The target was the anti-sigma factor antagonist from Carbonactinospora thermoautotrophica.

Target sequence: MATVRSRGRGLAVVSVHGELDLSTAPQLRLLLCETIALARRDGPPTVVVDLADVPFADISGLDAVAGVVPAVRACGGRLRVARATPQIRRLLDLVPMPALLPLYDEVEQALEVV

Starting antibody Fv, with heavy (HC) and light (LC) chains each numbered sequentially: VH: QVQLVQSGAEVKKPGSSVKVSCKASGYINPFGVIHWVRQAPGQGLEWMGWILIELGITQYNEKFKGRVTITADKSTSTAYMELSSLRSEDTAVYYCARVDWLYVYWGQGTTVTVSS VL: DIQMTQSPSSLSASVGDRVTITCKASQNIEGYLAWYQQKPGKAPKSLISSKNRLESGVPSRFSGSGSGTDFTLTISSLQPEDFATYFCQQYNRGTLTFGQGTKVEIK

Backbone model:
């Protein structure tokens, strides 16, 4: 499950709750895609995925977040990740492109970077 | 592996339309972006437009905006490019390309010949 | 919007030579840069994505490097099958844009 909060000017925060895995990934991908579409109405979208309430993820779940990067970039925007738990940070070290999925300690930091 | 399979070659008369299909097979990211690119004989690659399949959002190269329509069918993982009011200058090989995370996958190309 | 300038437009080389092709983007493309090989009458073939990620089945003599706006394709020891046209392509934001190509010819 996830909730979306628009901050105007193309900014949006997607707060994910529960496990992030193969079974939950399709709904998250769709929600992120819809978030990009709505946010781009107000400017180049910046979508922050907040993972503070995701205690466990597998590679399939992280792939869902990374899988929207082409869409965000096609829309002229950026995808950022905030508040990843220690377990998720260890998994992100295994992802081939951690530089393309930037991590932030706080949601507000991720929203403020230009 | 993701494969992109395009429809077959077409011969068209000036003033008509062509619709080229591009079907993705294998394991795919349904939120990927499909681009359409063409290459006229002896020329470089020319971008035509893209579609975000899941939402039907498109952007077109201004050169083609009045003549090109890009659509998709999510249930079959197929994108379509239709080019109308064909001219001899539209004779080219038309490619679809899928940008998916870190990867770019290309279709095999569809030759469209416009002649009277 | 993002222009890709490739150099040289052509070069002549011998089997075994080290070949370097450069590509410059008009703005920072954050490593979203691919290289393609194309032979006459054939579709482009992916060589490298993400500036330096070698595609499956591509020989290790091919390598990519660069950052920001300046990128390089290197063929460490040119083989007879490497005579072709090479394109760079960006996929960072907005549209795909391509370099004009570099034809590698036998000397």

All structures and binding outcomes here were predicted by computer, and none was measured in an experiment.

## Mutant 1: HC F31Y

HC F31, in CDR-H1, lay against target R29, L30 and C33. With tyrosine there, the modelled interaction was essentially unchanged, and the starting design remained the incumbent. The ring kept its neighbours and gained a hydrogen bond to the target L30 backbone, while LC R93 lost its packing on target G76 and R78. An extra hydrogen bond need not pay, since its partners must give up bonds to water.

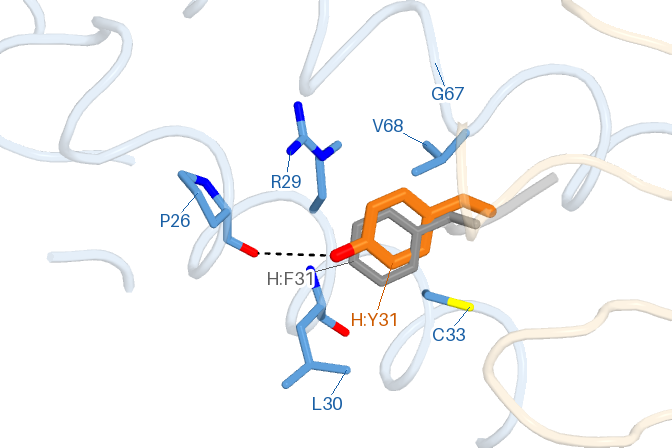
HC F31Y beside target R29, L30 and C33, with the old side chain gray, the new one orange and target residues blue. Here and below, any dashes link polar atoms that lie close in one sampled model; the description keeps to bonds found in a majority of the models.

## Mutant 2: LC N92Q

LC N92, in CDR-L3, hydrogen-bonded to target R73. Glutamine was expected to reduce affinity and was dropped. No reliable pose emerged, but the longer side chain may have carried the amide past its partner.

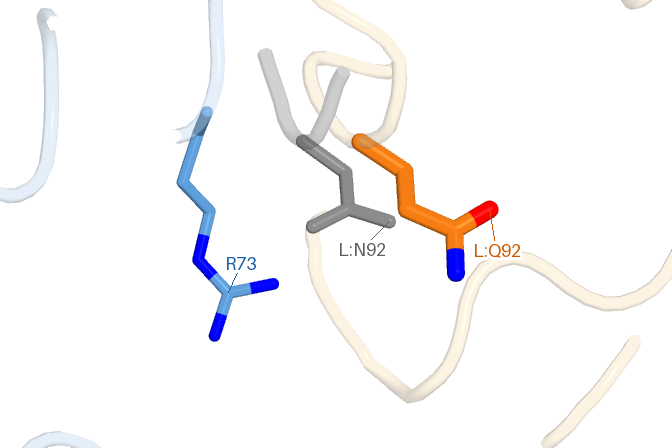
LC N92Q near target R73, with the mutant superimposed on the incumbent's pose.

## Mutant 3: HC N29Y, HC L102Q, LC G94L

HC N29 touched target G67 and hydrogen-bonded to its backbone, HC L102 rested on target L100, and LC G94 made a backbone hydrogen bond with target R73. Changing all three weakened the modelled interaction, so the incumbent stayed. The pose was uncertain, and added bulk could not be separated from lost hydrophobic contact as the cause.

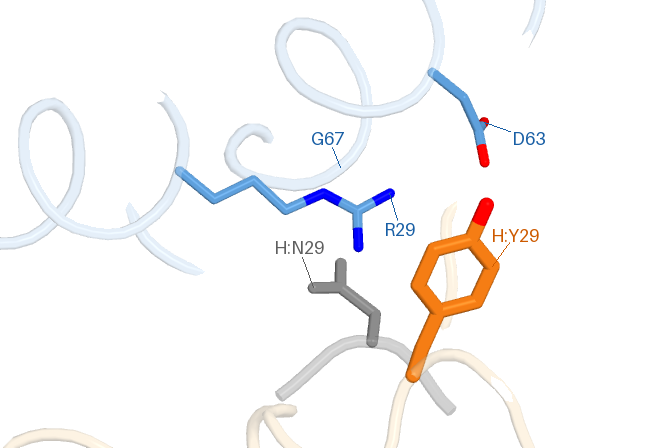
HC N29Y near target R29, D63 and G67, with the mutant superimposed on the incumbent's pose.

## Mutant 4: LC G94N

This time LC G94, the backbone partner of target R73, changed alone. Predicted binding weakened, and glycine was kept. The mutant could not be placed confidently. Glycine permits close approaches and backbone angles that other residues resist, and the loop may have needed either.

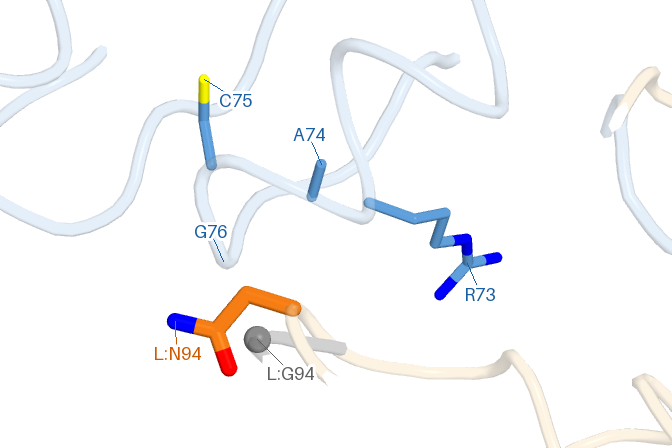
LC G94N beside target R73, A74, C75 and G76.

## Mutant 5: HC L52I

HC L52, in CDR-H2, sat against target A71. Its isomer isoleucine strengthened the modelled interaction, and this mutant became the incumbent. The partner was still target A71, so the contacts did not explain the gain. Branching nearer the backbone may have fitted this small hydrophobic surface better.

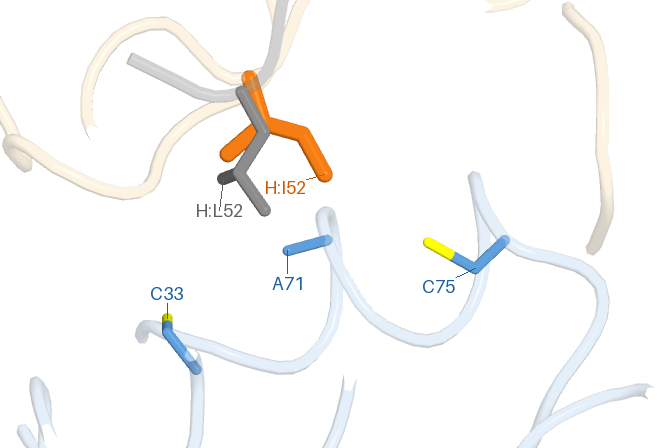
HC L52I with target C33, A71 and C75.

## Mutant 6: HC V33I, HC L55F, HC I57M

HC V33 covered target P70 and A74, HC L55 met target C33, and HC I57 met target A37. Together, the replacements were expected to reduce affinity sharply, and none was kept. No trustworthy pose was found. All remained hydrophobic, but their larger or longer side chains may have crowded a close fit.

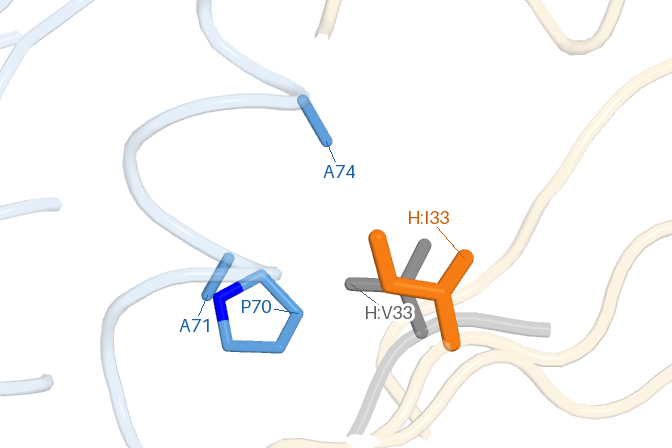
HC V33I with target P70, A71 and A74.

## Mutant 7: LC S50D

LC S50, in CDR-L2, had no stable contact with the target. Aspartate was expected to enhance affinity and was carried forward. It formed a salt bridge with target R73, which gave up its hydrogen bonds to LC Y32, N92 and G94. LC Y32 and N92 bonded to target R78 instead. The gain probably came from giving each arginine its own acidic partner, since LC E30 already paired with target R78.

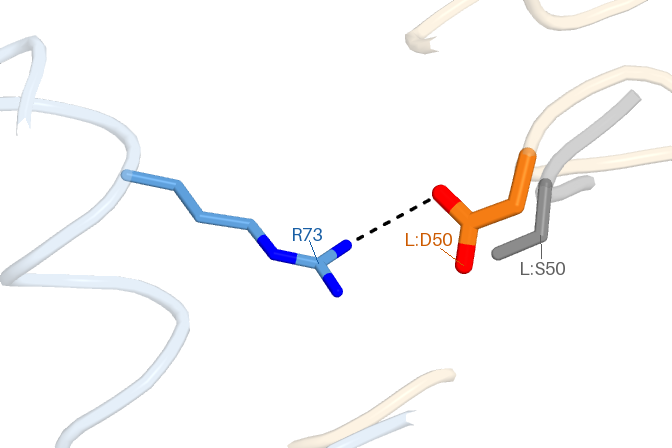
LC S50D beside target R73, with the earlier binder superimposed on the new pose.

## Mutant 8: LC G94T

LC G94 now only grazed target R73 through G76. The modelled interaction got weaker with threonine, and the incumbent stood. The new side chain reached target C75, but HC W101 lost contact with target L100. As with asparagine, a side chain here may have strained the loop or shifted the binder.

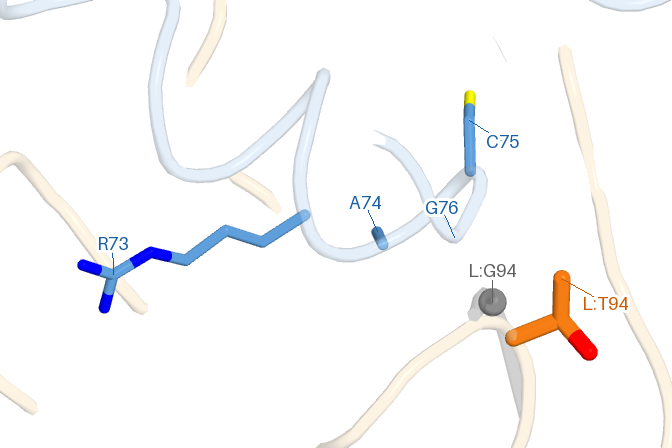
LC G94T beside target R73, A74, C75 and G76.

## Mutant 9: HC V99T, HC W101F, LC R53Y

In CDR-H3, HC V99 touched target P70, while HC W101 covered target A66, G67 and L100 and hydrogen-bonded to the target D63 backbone. LC R53 had no lasting contact. Predicted affinity held about level, and the set was not adopted. Both HC positions kept their packing, and LC Y53 found no partner. Phenylalanine lost the hydrogen bond, which was either dispensable or offset by the other mutations.

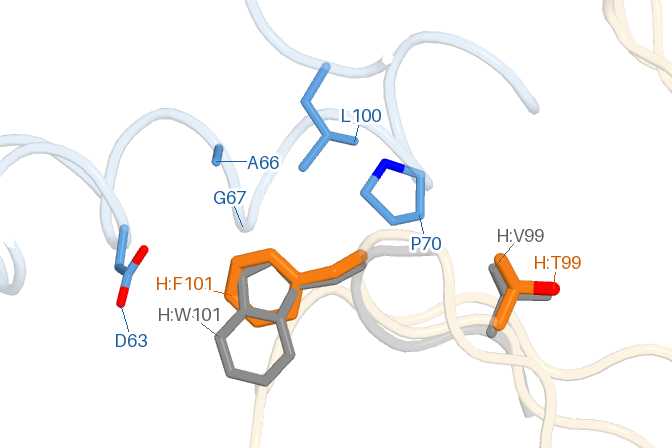
HC W101F and HC V99T with target D63, A66, G67, P70 and L100.

## Mutant 10: HC D100V, LC E30W, LC R93E, LC G94K

HC D100 brushed target P70, and LC E30 formed a salt bridge with target R78. LC R93 lay against target P44, G76 and R78, bonding to the G76 backbone, while LC G94 skimmed target R73 through G76. The modelled interaction became much weaker, and the set was discarded. There was no dependable pose. Removing the salt bridge and replacing the glycine were both plausible causes, but neither was isolated here.

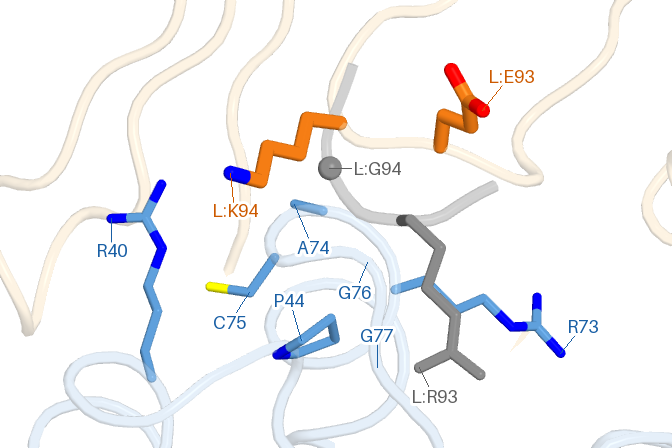
LC R93E and LC G94K near target R40, P44 and R73 through G77.

## Mutant 11: HC F31I, HC I34M, LC K51A, LC R53Y

Only HC F31 had steady contacts among these residues, with target R29, C33 and V68. The combination was expected to enhance affinity and became the incumbent. HC I31 kept target R29 and C33, LC Y53 reached target M97, and the other two made no steady contact. Shedding positive charge may have helped against an arginine-rich surface, although no single mutation could be credited.

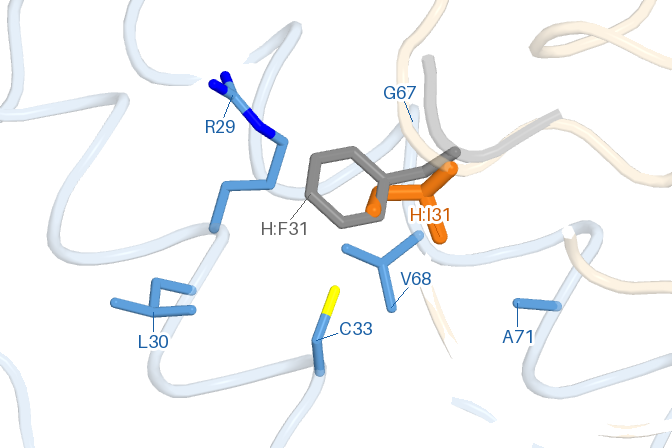
HC F31I with target R29, L30, C33, G67, V68 and A71.

## Mutant 12: LC E30W

The CDR-L1 residue LC E30, paired with target R78, was now mutated alone. Predicted affinity fell steeply, so glutamate stayed. Tryptophan hardly reached the arginine, and a new contact between HC I31 and target V68 did not compensate. This pointed to the salt bridge as an anchor, and its loss may also have contributed in mutant 10.

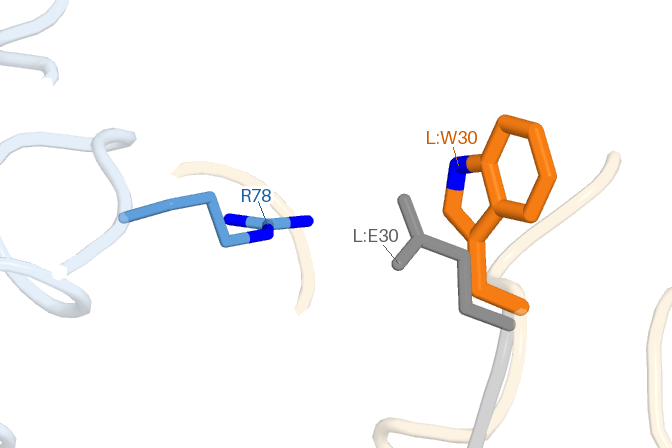
LC E30W beside target R78.

## Mutant 13: HC P30S

HC P30, in CDR-H1, rested on target R29. Serine made the modelled interaction far weaker and was rejected. It touched target G67 instead, while HC N29 lost its packing and hydrogen bond there, and HC W101 lost its bond to target D63. Proline restricts the backbone, so it probably held the loop in a shape that supported these contacts.

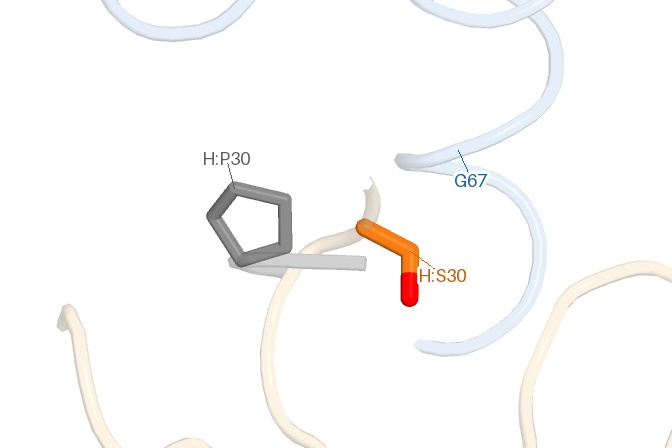
HC P30S near target G67, with the earlier binder superimposed on the new pose.

## Mutant 14: HC I28T, HC W101F, LC Y91S

HC I28 had no stable contact, HC W101 covered target A66 and G67 and bonded to the target D63 backbone, and LC Y91 grazed target R73. The modelled interaction got stronger, giving a new incumbent. HC F101 lacked the hydrogen bond but lay across target D63, A66, G67 and L100. Neither HC T28 nor LC S91 made steady contact. The smaller ring may have seated better, but W101F had also appeared in the neutral mutant 9, so the source of the gain stayed unresolved.

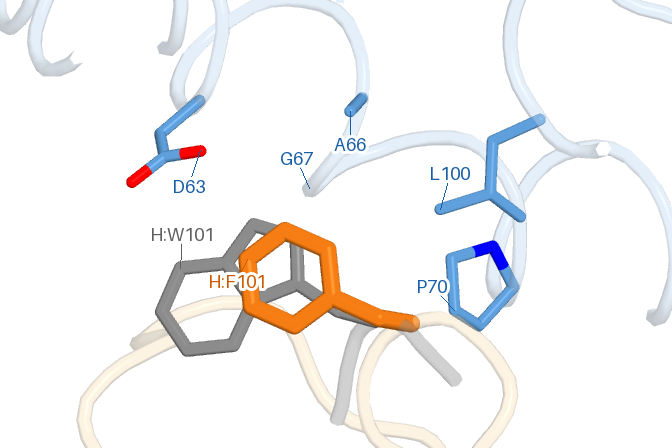
HC W101F with target D63, A66, G67, P70 and L100.

## Mutant 15: HC L55E

HC L55 lay against target C33. Glutamate was expected to reduce affinity, and leucine was retained. The contact persisted, but it now put a charge against a largely nonpolar side chain, probably costing hydration without earning a salt bridge.

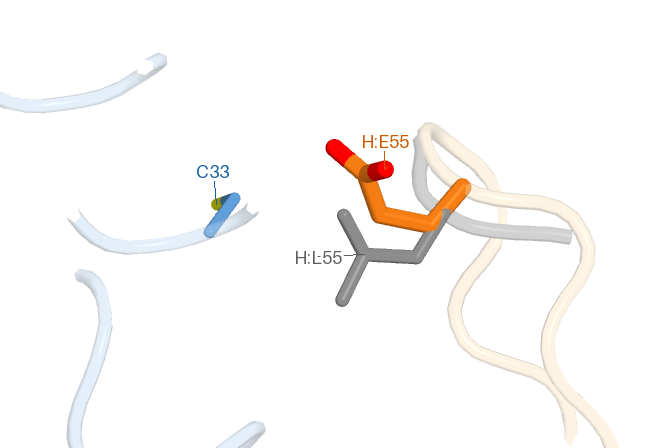
HC L55E beside target C33.

## Mutant 16: HC I31T

HC I31 touched target R29, C33 and V68. Threonine left predicted affinity about the same, so the incumbent held. It kept those neighbours and hydrogen-bonded to the target G67 backbone, while HC L102 and LC Y53 picked up target M97. As with tyrosine earlier, a hydroxyl was tolerated without clear benefit, suggesting a permissive position.

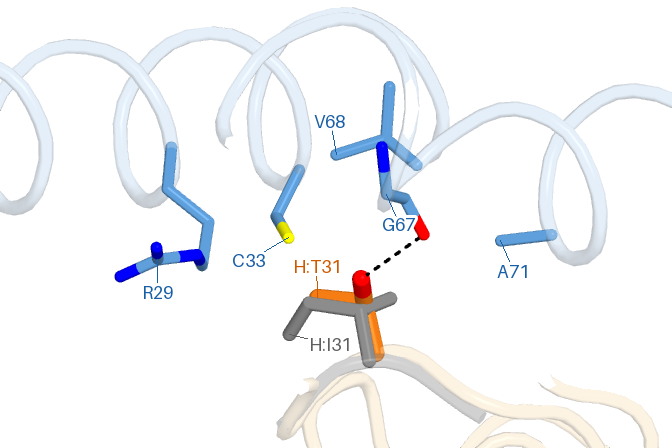
HC I31T with target R29, C33, G67, V68 and A71.

## Mutant 17: LC R93I

LC R93 touched target G76 and hydrogen-bonded to its backbone, but sat near the like charge of target R78. With isoleucine, the modelled interaction weakened, and arginine stayed. Contact with target G76 survived without the hydrogen bond, which apparently mattered more than relieving the repulsion.

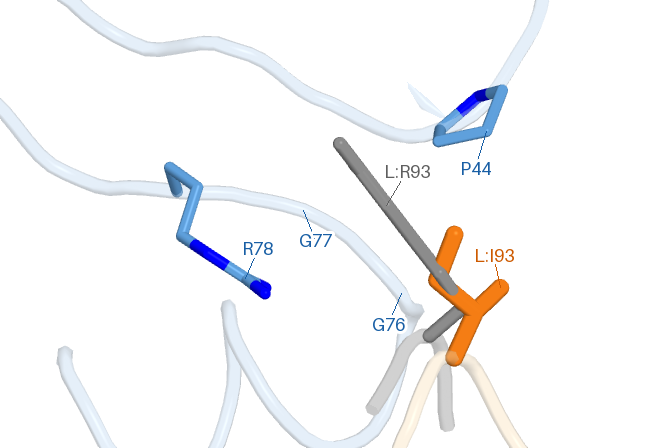
LC R93I near target P44, G76, G77 and R78.

## Mutant 18: LC D50W

LC D50 held the salt bridge to target R73. Tryptophan was expected to reduce affinity and was not kept. It spread over target R73, A99 and L100, and LC Y32 regained its bond to that arginine, but HC F101 lost target L100 and LC R93 stopped packing against target G76. Broader contact seemed a poor substitute for charge pairing.

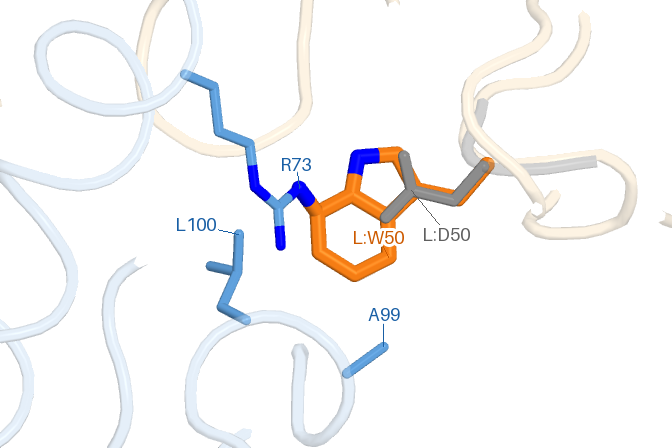
LC D50W with target R73, A99 and L100.

## The final design

Mutant 14 was the best overall, with a confidently modelled interface and far stronger predicted binding than the start. It carried HC I28T, F31I, I34M, L52I and W101F, and LC S50D, K51A, R53Y and Y91S.

Final sequence: VH: QVQLVQSGAEVKKPGSSVKVSCKASGYTNPIGVMHWVRQAPGQGLEWMGWIIIELGITQYNEKFKGRVTITADKSTSTAYMELSSLRSEDTAVYYCARVDFLYVYWGQGTTVTVSS VL: DIQMTQSPSSLSASVGDRVTITCKASQNIEGYLAWYQQKPGKAPKSLISDANYLESGVPSRFSGSGSGTDFTLTISSLQPEDFATYFCQQSNRGTLTFGQGTKVEIK

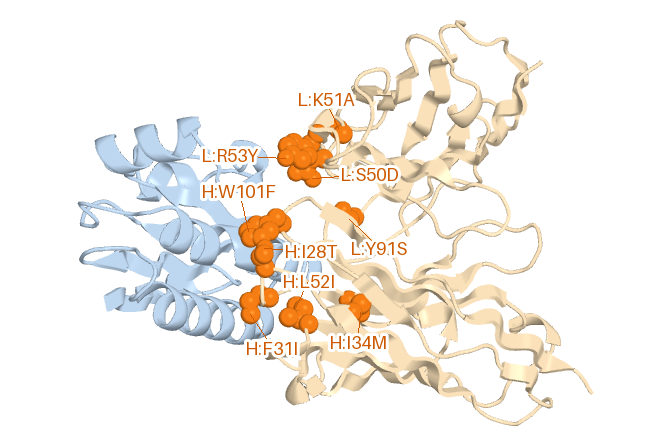
The whole final complex, with the target pale blue, the binder pale orange and side chains that differ from the start as orange spheres.

The predictions favored an acidic partner for each of two target arginines: LC D50 for R73 and LC E30 for R78. Around them, LC Y32 and N92 hydrogen-bonded to target R78, and LC R93 to the target G76 backbone.

On the target's helices, the models favored closely fitting hydrophobic side chains: HC I52 on target A71, HC L55 on target C33, and HC V33 on target P70 and A74. HC F101 and L102 covered target L100, though their individual worth was not isolated. HC P30 and LC G94 seemed to be needed for loop shape, whereas HC position 31 accepted varied side chains.

The predictions argued against trading either acid for a large aromatic, placing a charge against target C33, lengthening LC N92, making LC R93 hydrophobic, enlarging several snug hydrophobic residues at once, or replacing HC P30 or LC G94.